# Nanobody variants against an IucA/IucC-like protein

The target is the bacterial aerobactin siderophore biosynthesis IucA/IucC-like C-terminal domain-containing protein.

Target sequence: MSEEMITREEEQFLNEHFRFFTDQHLQEPVLETVRATDLLSREGIEHVLNDLHLYLDSQSFLTTGSLLGKRFGYYAVTVPIVMMTVFDKFPDVSPGNVEYIRIDENPKWFPKFHLRDKTVSVPGEDREEWIVENMRHLFRDFLQPVLFHIHKTTRISKKVLWENTAIYLYWFYERKLPEWYEGEELEEKRKDFRYIIDELDGEPFGEQKNPFTYFESQPVLPSGARERKCCCLSYRLHEDSTFCKVCPHLKQMENMKK

Starting nanobody, numbered sequentially along the chain: EVQLLESGGGEVQPGGSLRLSCAASGFTLSKYYASWYRQAPGKQREWVSTIFGQRITVYAESVKGRFTISRDNAKNTLYLQMSSLRAEDTAVYYCAASNPKNYSGSGNSADSVDYWGQGTLVTVKP

In silico complex, binder last:
Amino acid sequence: MSEEMITREEEQFLNEHFRFFTDQHLQEPVLETVRATDLLSREGIEHVLNDLHLYLDSQSFLTTGSLLGKRFGYYAVTVPIVMMTVFDKFPDVSPGNVEYIRIDENPKWFPKFHLRDKTVSVPGEDREEWIVENMRHLFRDFLQPVLFHIHKTTRISKKVLWENTAIYLYWFYERKLPEWYEGEELEEKRKDFRYIIDELDGEPFGEQKNPFTYFESQPVLPSGARERKCCCLSYRLHEDSTFCKVCPHLKQMENMKK
Amino acid sequence: EVQLLESGGGEVQPGGSLRLSCAASGFTLSKYYASWYRQAPGKQREWVSTIFGQRITVYAESVKGRFTISRDNAKNTLYLQMSSLRAEDTAVYYCAASNPKNYSGSGNSADSVDYWGQGTLVTVKP
Repeated sequence: MSEEMITREEEQFLNEHFRFFTDQHLQEPVLETVRATDLLSREGIEHVLNDLHLYLDSQSFLTTGSLLGKRFGYYAVTVPIVMMTVFDKFPDVSPGNVEYIRIDENPKWFPKFHLRDKTVSVPGEDREEWIVENMRHLFRDFLQPVLFHIHKTTRISKKVLWENTAIYLYWFYERKLPEWYEGEELEEKRKDFRYIIDELDGEPFGEQKNPFTYFESQPVLPSGARERKCCCLSYRLHEDSTFCKVCPHLKQMENMKK
Repeated sequence: EVQLLESGGGEVQPGGSLRLSCAASGFTLSKYYASWYRQAPGKQREWVSTIFGQRITVYAESVKGRFTISRDNAKNTLYLQMSSLRAEDTAVYYCAASNPKNYSGSGNSADSVDYWGQGTLVTVKP
């Protein structure tokens, strides 16, 4: 039985556009490796959060928790969901297969996503069943437990943590995909998005209700990005208090300056 | 009958440019991963560039910034615009199409190619 795999061309695409680790990085000094299995226990999450908190010289465990959640939300979208929609492939996202590797390239804490085994599943006759099963693997069985432990350890709200993923999910389908597709093909690719947002309840995400549906009601800014409902707290990491471009605090701060 | 037919090869000075074409017949090229490969004398065939979907492009590191892959779906034709050509670019260039559902991850993507062209020679003078 032949197994489907991520190809070298597909890995190159993921590496060029996103934070994906490839064999070209094996010659780089590795500063840190975070194993996904360590993220599934309170003790492991506490260790990662404490190390990150010190590395960032962070003023708040809330801010550290938000950043960590934002990184995991980014990876969840930009590797497996991108692969699903663009390549019709879904990687093995079991925690034993996933690592986050920081190499000596950038002082910013933003490890690269690494898959140990490059095996993928492909859709059968029922693409929607393939999608929901893989949402369970990615969210219910992996990301949701990670976010739960970050929430319990830092007290940052689960709403902020889920929104840290929602911003990337909506960005990918609404703004990134049109860079690559147009017309009927774009709309065909967006059917995955419509299914995830409109048809799935909370169960594939390990929640009582779908944590991404509400974000569709958020205002679309002139840039085309949706405004956040919740502050991601990233402005507290910078000495100049730089806000992200979609931060709900921007108007409030601008009004105070006038 | 399925066919990929390359054209546009030839002889060029270092630093010059060429545009290769690959006309596909017997199938819809836009439904496939479309690629260029090249083979220099005495060497293994190597991957050059691939286009996925309408505008997703990836390049081998050795050609990045110098080559541009594109596709005209109305003409069912794949292109490779080559510029800043060097002696090491001398090779027979092959058009290739891979069915996304059969596209497997070997160390060499050539094993997943469903259709090959016959090749067009590019010679960059020393």

Nothing here has been measured: all structures and effects on binding are computed predictions.

## V58I

Replacing valine with isoleucine in the binder's CDR2 is predicted to make little difference relative to the starting design. Neither version can be placed on the target reliably, so there are no contacts to interpret. The start remains the reference, meaning the best design so far, against which each candidate is judged.

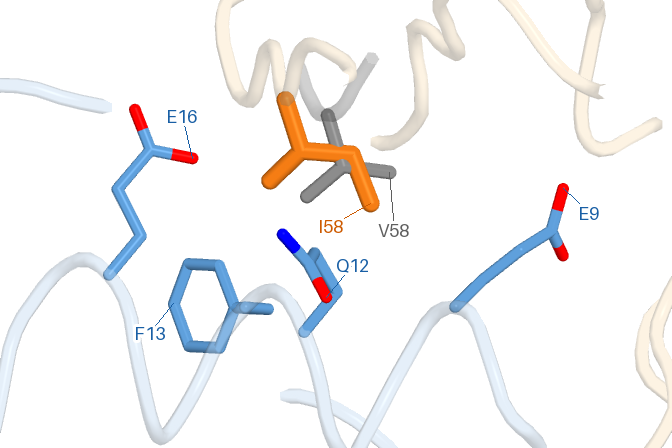
V58I, with the old side chain in gray, the new one in orange, and target residues E9, Q12, F13 and E16 in blue. Only one of the repeated predictions is pictured each time, with dashes for its possible hydrogen bonds; the text goes by what most predictions agree on, which may be fewer bonds.

## G107Q

Turning this CDR3 glycine into glutamine is predicted to be harmless. The reference has no dependable docking arrangement, whereas the candidate shows a hydrogen bond from Q107 to the backbone of target I6. That bond brings no evident advantage, and glycine stays.

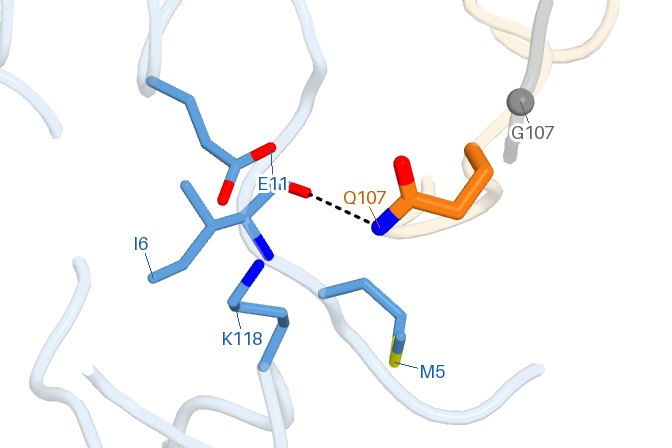
G107Q with target residues M5, I6, E11 and K118.

## S104Y

A tyrosine in place of serine in CDR3 leaves the modelled interaction about as it was. An aromatic ring offers more surface to bury, but the binder's placement is uncertain with either residue. The change is not kept.

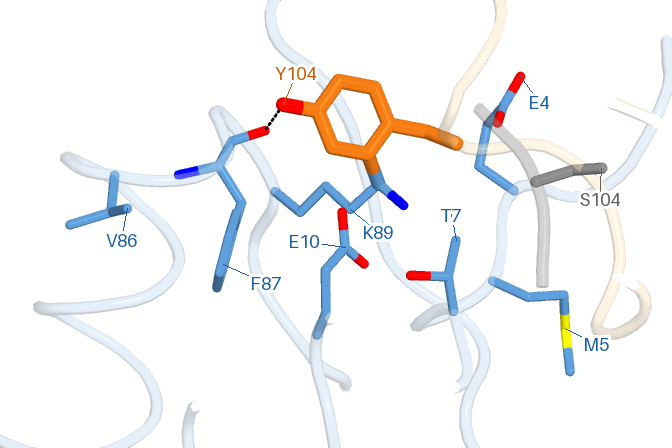
S104Y with target residues including E4, M5, F87 and K89.

## G105D

Changing CDR3 glycine 105 to aspartate is disfavored by the calculation. Aspartate adds negative charge and restricts the backbone, and either might matter, but without a trustworthy complex for either version the cause stays open. The start is still the reference.

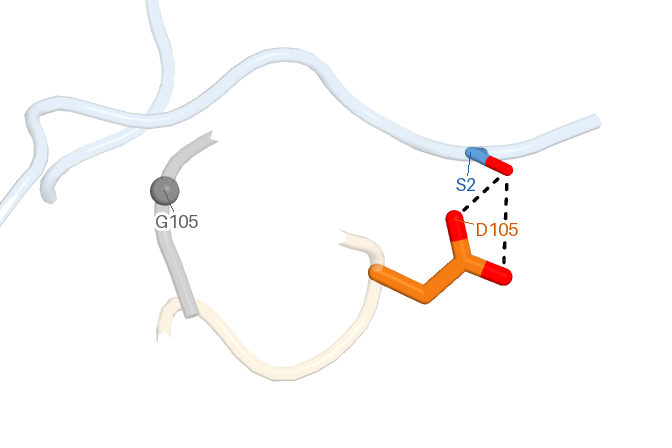
G105D with target S2, the old binder laid onto the new pose.

## F52L

Swapping phenylalanine for leucine in CDR2 is expected to help. The previously unsettled binder now has a defined position, with L52 resting against E9 on a target helix. Although glutamate ends in a charge, its carbon stem can support nonpolar packing, and leucine may fit there more easily than a rigid ring. F52L is carried into the new reference.

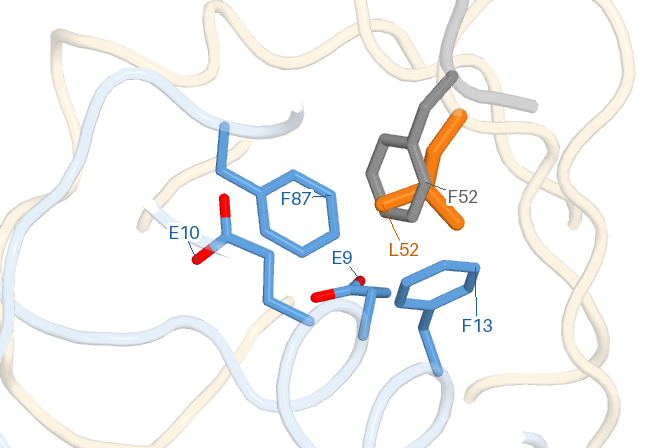
F52L beside target residues E9, E10, F13 and F87.

## S109E

With glutamate replacing serine 109 in CDR3, the modelled interaction gets much weaker. In the reference, S109 forms a hydrogen bond with target E9; after the change, no reliable complex emerges. A likely reason is that a small hydrogen bond donor has become a longer acid facing another acid. Serine is retained.

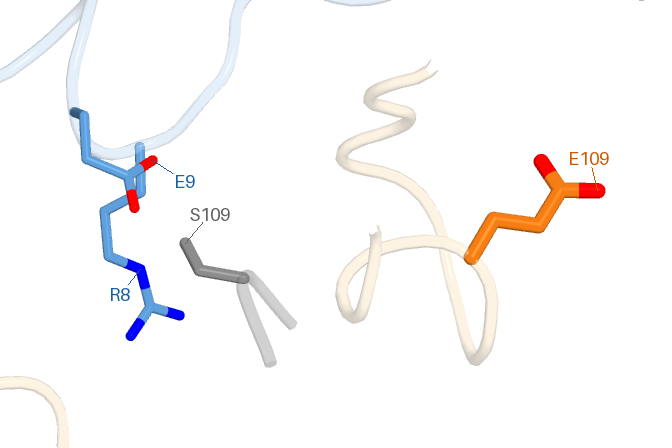
S109E with target R8 and E9, the variant laid onto the earlier design's pose.

## K101R

The calculation strongly favors arginine over lysine at this CDR3 position. K101 only grazes target E4, while R101 lies against V122 in a target loop. Elsewhere, binder L52 gains contact with target E10, and binder Y103 loses its packing against target M5.

Both side chains are positive, so the benefit probably comes from shape: arginine reaches farther and ends in a flat group that packs well. The reference now carries F52L/K101R.

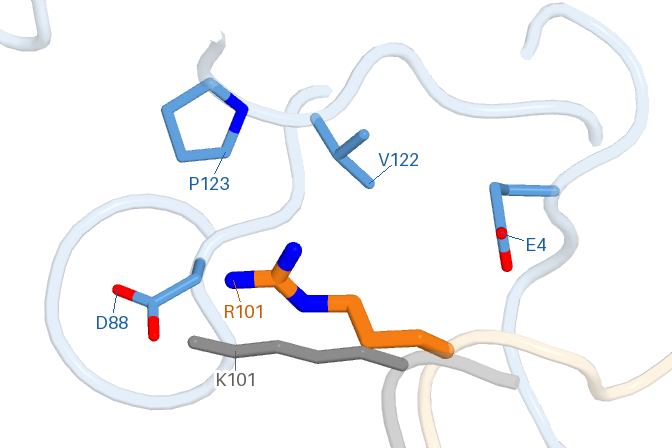
K101R with target residues E4, D88, V122 and P123.

## V58I on the F52L/K101R background

Isoleucine at position 58 is expected neither to help nor to hurt here. Valine sits against E9, Q12 and F13 of the target helix; isoleucine keeps Q12 and F13 but trades E9 for E16. Binder Y33 gains packing against target E9 and F87, and binder S98 gains a hydrogen bond to that same E9.

In exchange, binder Q54 lets go of target Y181 and E182, and binder R55 loses its backbone hydrogen bond with target W180. The gains and losses appear to cancel, and valine stays.

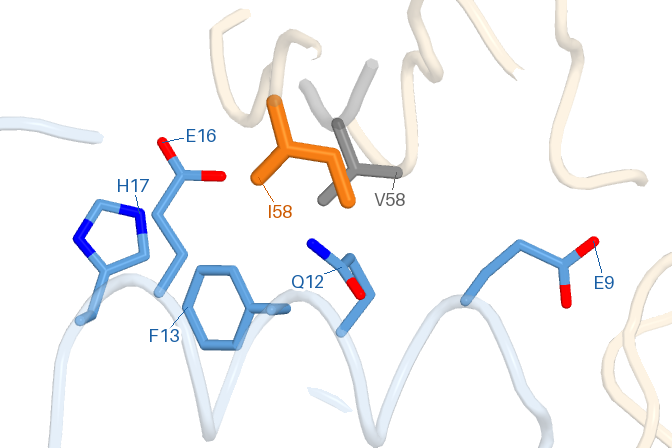
V58I with target residues E9, Q12, F13, E16 and H17.

## V58N

Asparagine at the same position is predicted to be harmful. In place of valine's packing against target E9, Q12 and F13, it forms a hydrogen bond to the Q12 backbone and touches F13 and E16. The binder shifts: its Y33 and S98 engage target E9, and its T57 backbone bonds to target H17.

The links from binder Q54 and R55 to target residues 180–182 break as they do with isoleucine, so that loss alone cannot explain the decline. A polar amide may be a poorer neighbor for the target's F13 ring. The reference stands.

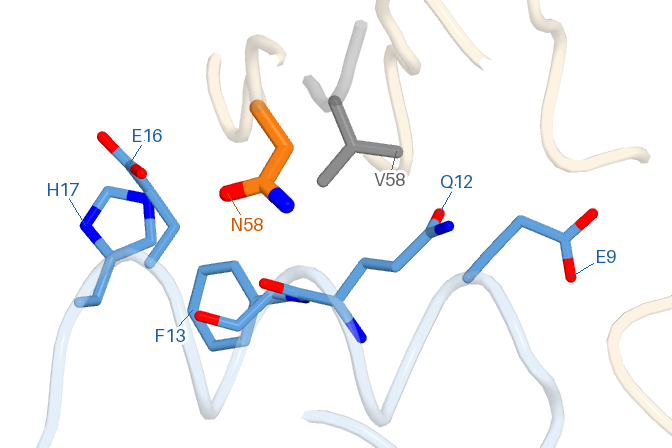
V58N with target residues E9, Q12, F13, E16 and H17.

## L52Q

Glutamine in place of the CDR2 leucine is expected to hurt badly. L52 nestles against target E9, E10 and F87, whereas the glutamine candidate cannot be positioned with any certainty. The two side chains are similar in size, which suggests that this spot needs a nonpolar surface despite the nearby acids. Leucine is kept.

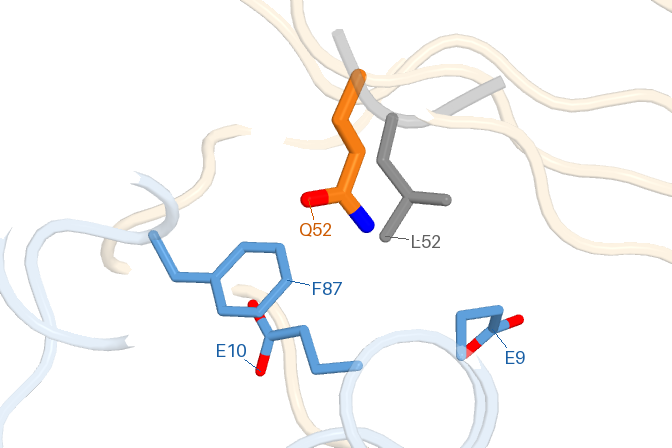
L52Q beside target residues E9, E10 and F87.

## R101H

Histidine at position 101 comes out about level with arginine in the calculation. It gives up target V122 but packs against E4 and K89 and forms a hydrogen bond with E4. Binder Y103 regains target M5, while binder Q54 loses target Y181 and E182, and binder R55 loses its backbone bond to target W180. This looks like an even trade, and arginine remains.

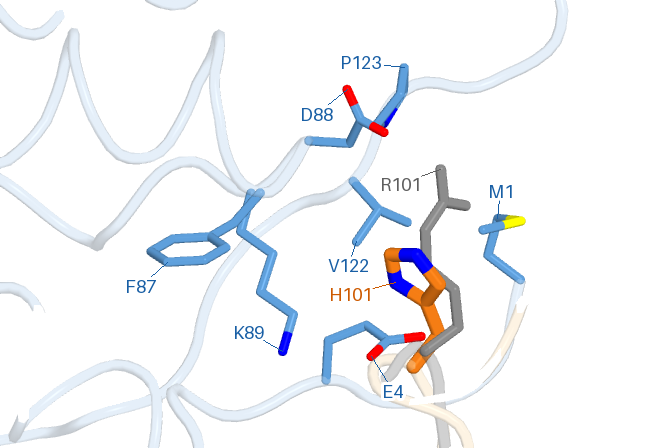
R101H with target residues including E4, K89 and V122.

## Q54G

When CDR2 glutamine 54 becomes glycine, the modelled interaction gets stronger. Q54 leans on target Y181 and forms a hydrogen bond to the E182 backbone, while G54 merely brushes target W180, Y181 and E185. Binder L52 also loses contact with target E10.

These contacts do not explain the gain. One possibility is that glycine's backbone freedom lets the loop sit with less strain. The reference becomes F52L/Q54G/K101R.

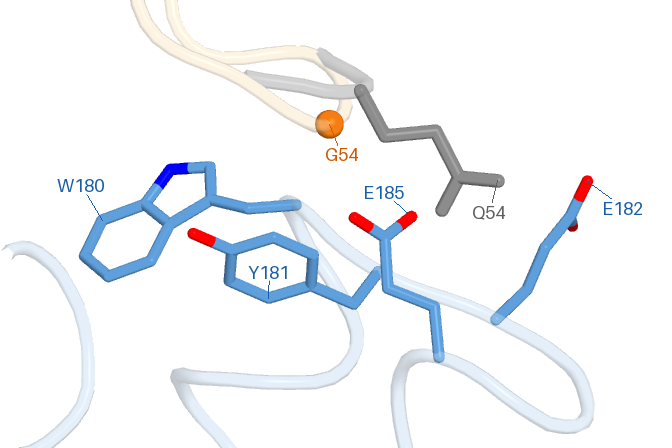
Q54G with target residues W180, Y181, E182 and E185.

## S112A

Replacing serine 112 in CDR3 with alanine is predicted to be harmless. Neither residue makes lasting contact with the target, so the hydroxyl presumably contributes little to the interface. With nothing gained, the reference keeps serine.

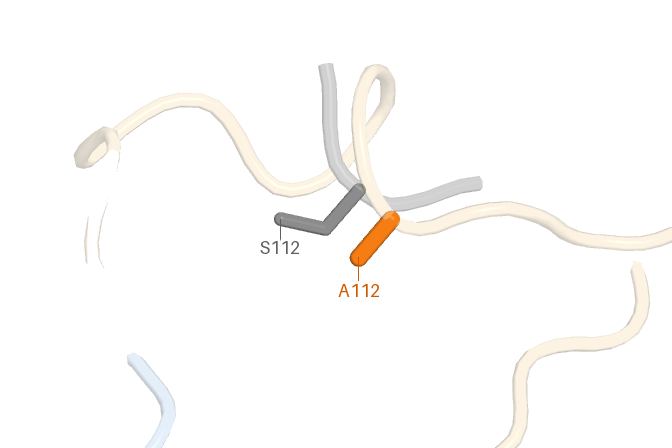
S112A, with no target residue close enough to be drawn.

## V58I on the F52L/Q54G/K101R background

In this setting, isoleucine at position 58 is disfavored by the calculation. It touches the same target residues as valine: E9, Q12 and F13. Binder Y33 gains packing against target F87, but the binder's framework residue W47 parts from target E9.

The extra carbon may nudge neighboring side chains in a way that the earlier backgrounds absorb and this one does not. Valine is retained.

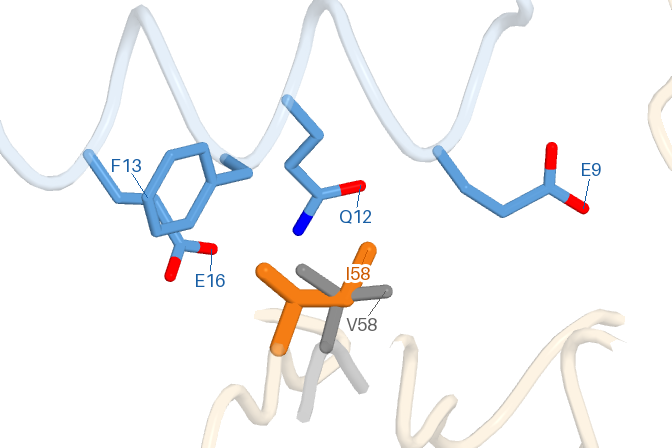
V58I with target residues E9, Q12, F13 and E16.

## R101S

Shortening arginine 101 to serine is expected to hurt. In the current reference, R101 packs against both E4 and V122 of the target, whereas serine scarcely reaches E4. It seems too small to span the gap between those loops, so arginine stays.

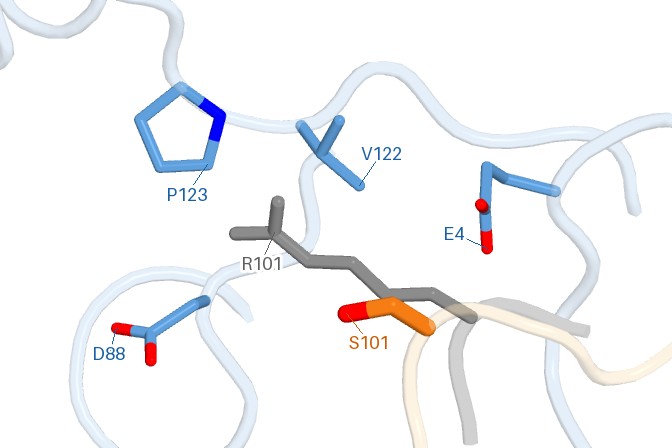
R101S with target residues E4, D88, V122 and P123.

## F52L/Q54G/K101R and what the target wants

The best design in the series carries F52L/Q54G/K101R. The calculation favors it over the start by a wide margin, and its interface is predicted with confidence.

Final sequence: EVQLLESGGGEVQPGGSLRLSCAASGFTLSKYYASWYRQAPGKQREWVSTILGGRITVYAESVKGRFTISRDNAKNTLYLQMSSLRAEDTAVYYCAASNPRNYSGSGNSADSVDYWGQGTLVTVKP

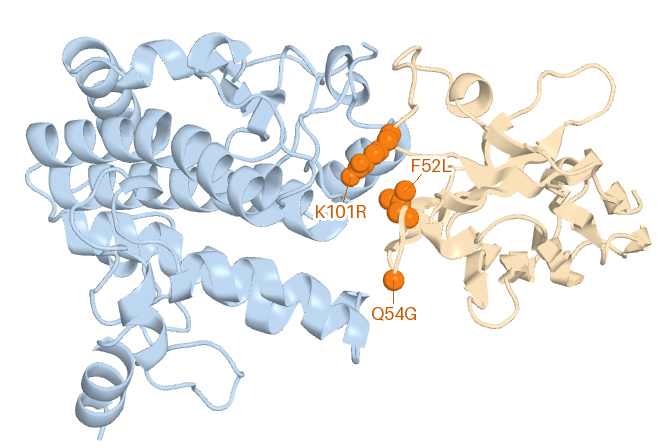
The whole final complex, with the target in pale blue, the binder in pale orange and the side chains that differ from the start as orange spheres.

The predictions favor a binder that covers the target helix around E9, Q12 and F13 with mostly nonpolar side chains, supplied here by W47, T50, L52, I56 and V58. Polar contacts surround that patch. Binder Y33, S109 and the Y59 backbone form hydrogen bonds with target E10, E9 and Q12 respectively, and binder K64 makes a salt bridge with target E16.

Beyond the helix, binder R55 pairs its backbone with that of target W180 and forms a salt bridge with E182, while binder I56 rests against target W180 and Y181. In CDR3, the P100 backbone bonds to target K89, R101 spans target E4 and V122, and Y103 lies along target M5, I6 and T7. Many of these binder positions are never varied, so their roles are inferred from the modelled structure alone.

Among the residues tried, the predictions favor compact aliphatic side chains against the helix, with leucine at 52 and valine at 58. They also favor glycine at 54 and serine, a small hydrogen bond donor, at 109. Position 101 appears to suit a flat, nitrogen-bearing group: arginine, or histidine in the background where it is tried. Positive charge alone, as in lysine, seems insufficient.

The predictions argue against polar amides at 52 or 58, phenylalanine at 52, serine at 101, and acids at 105 or especially 109, which faces target E9. Isoleucine at 58 is neutral at best, and its predicted cost depends on the rest of the binder.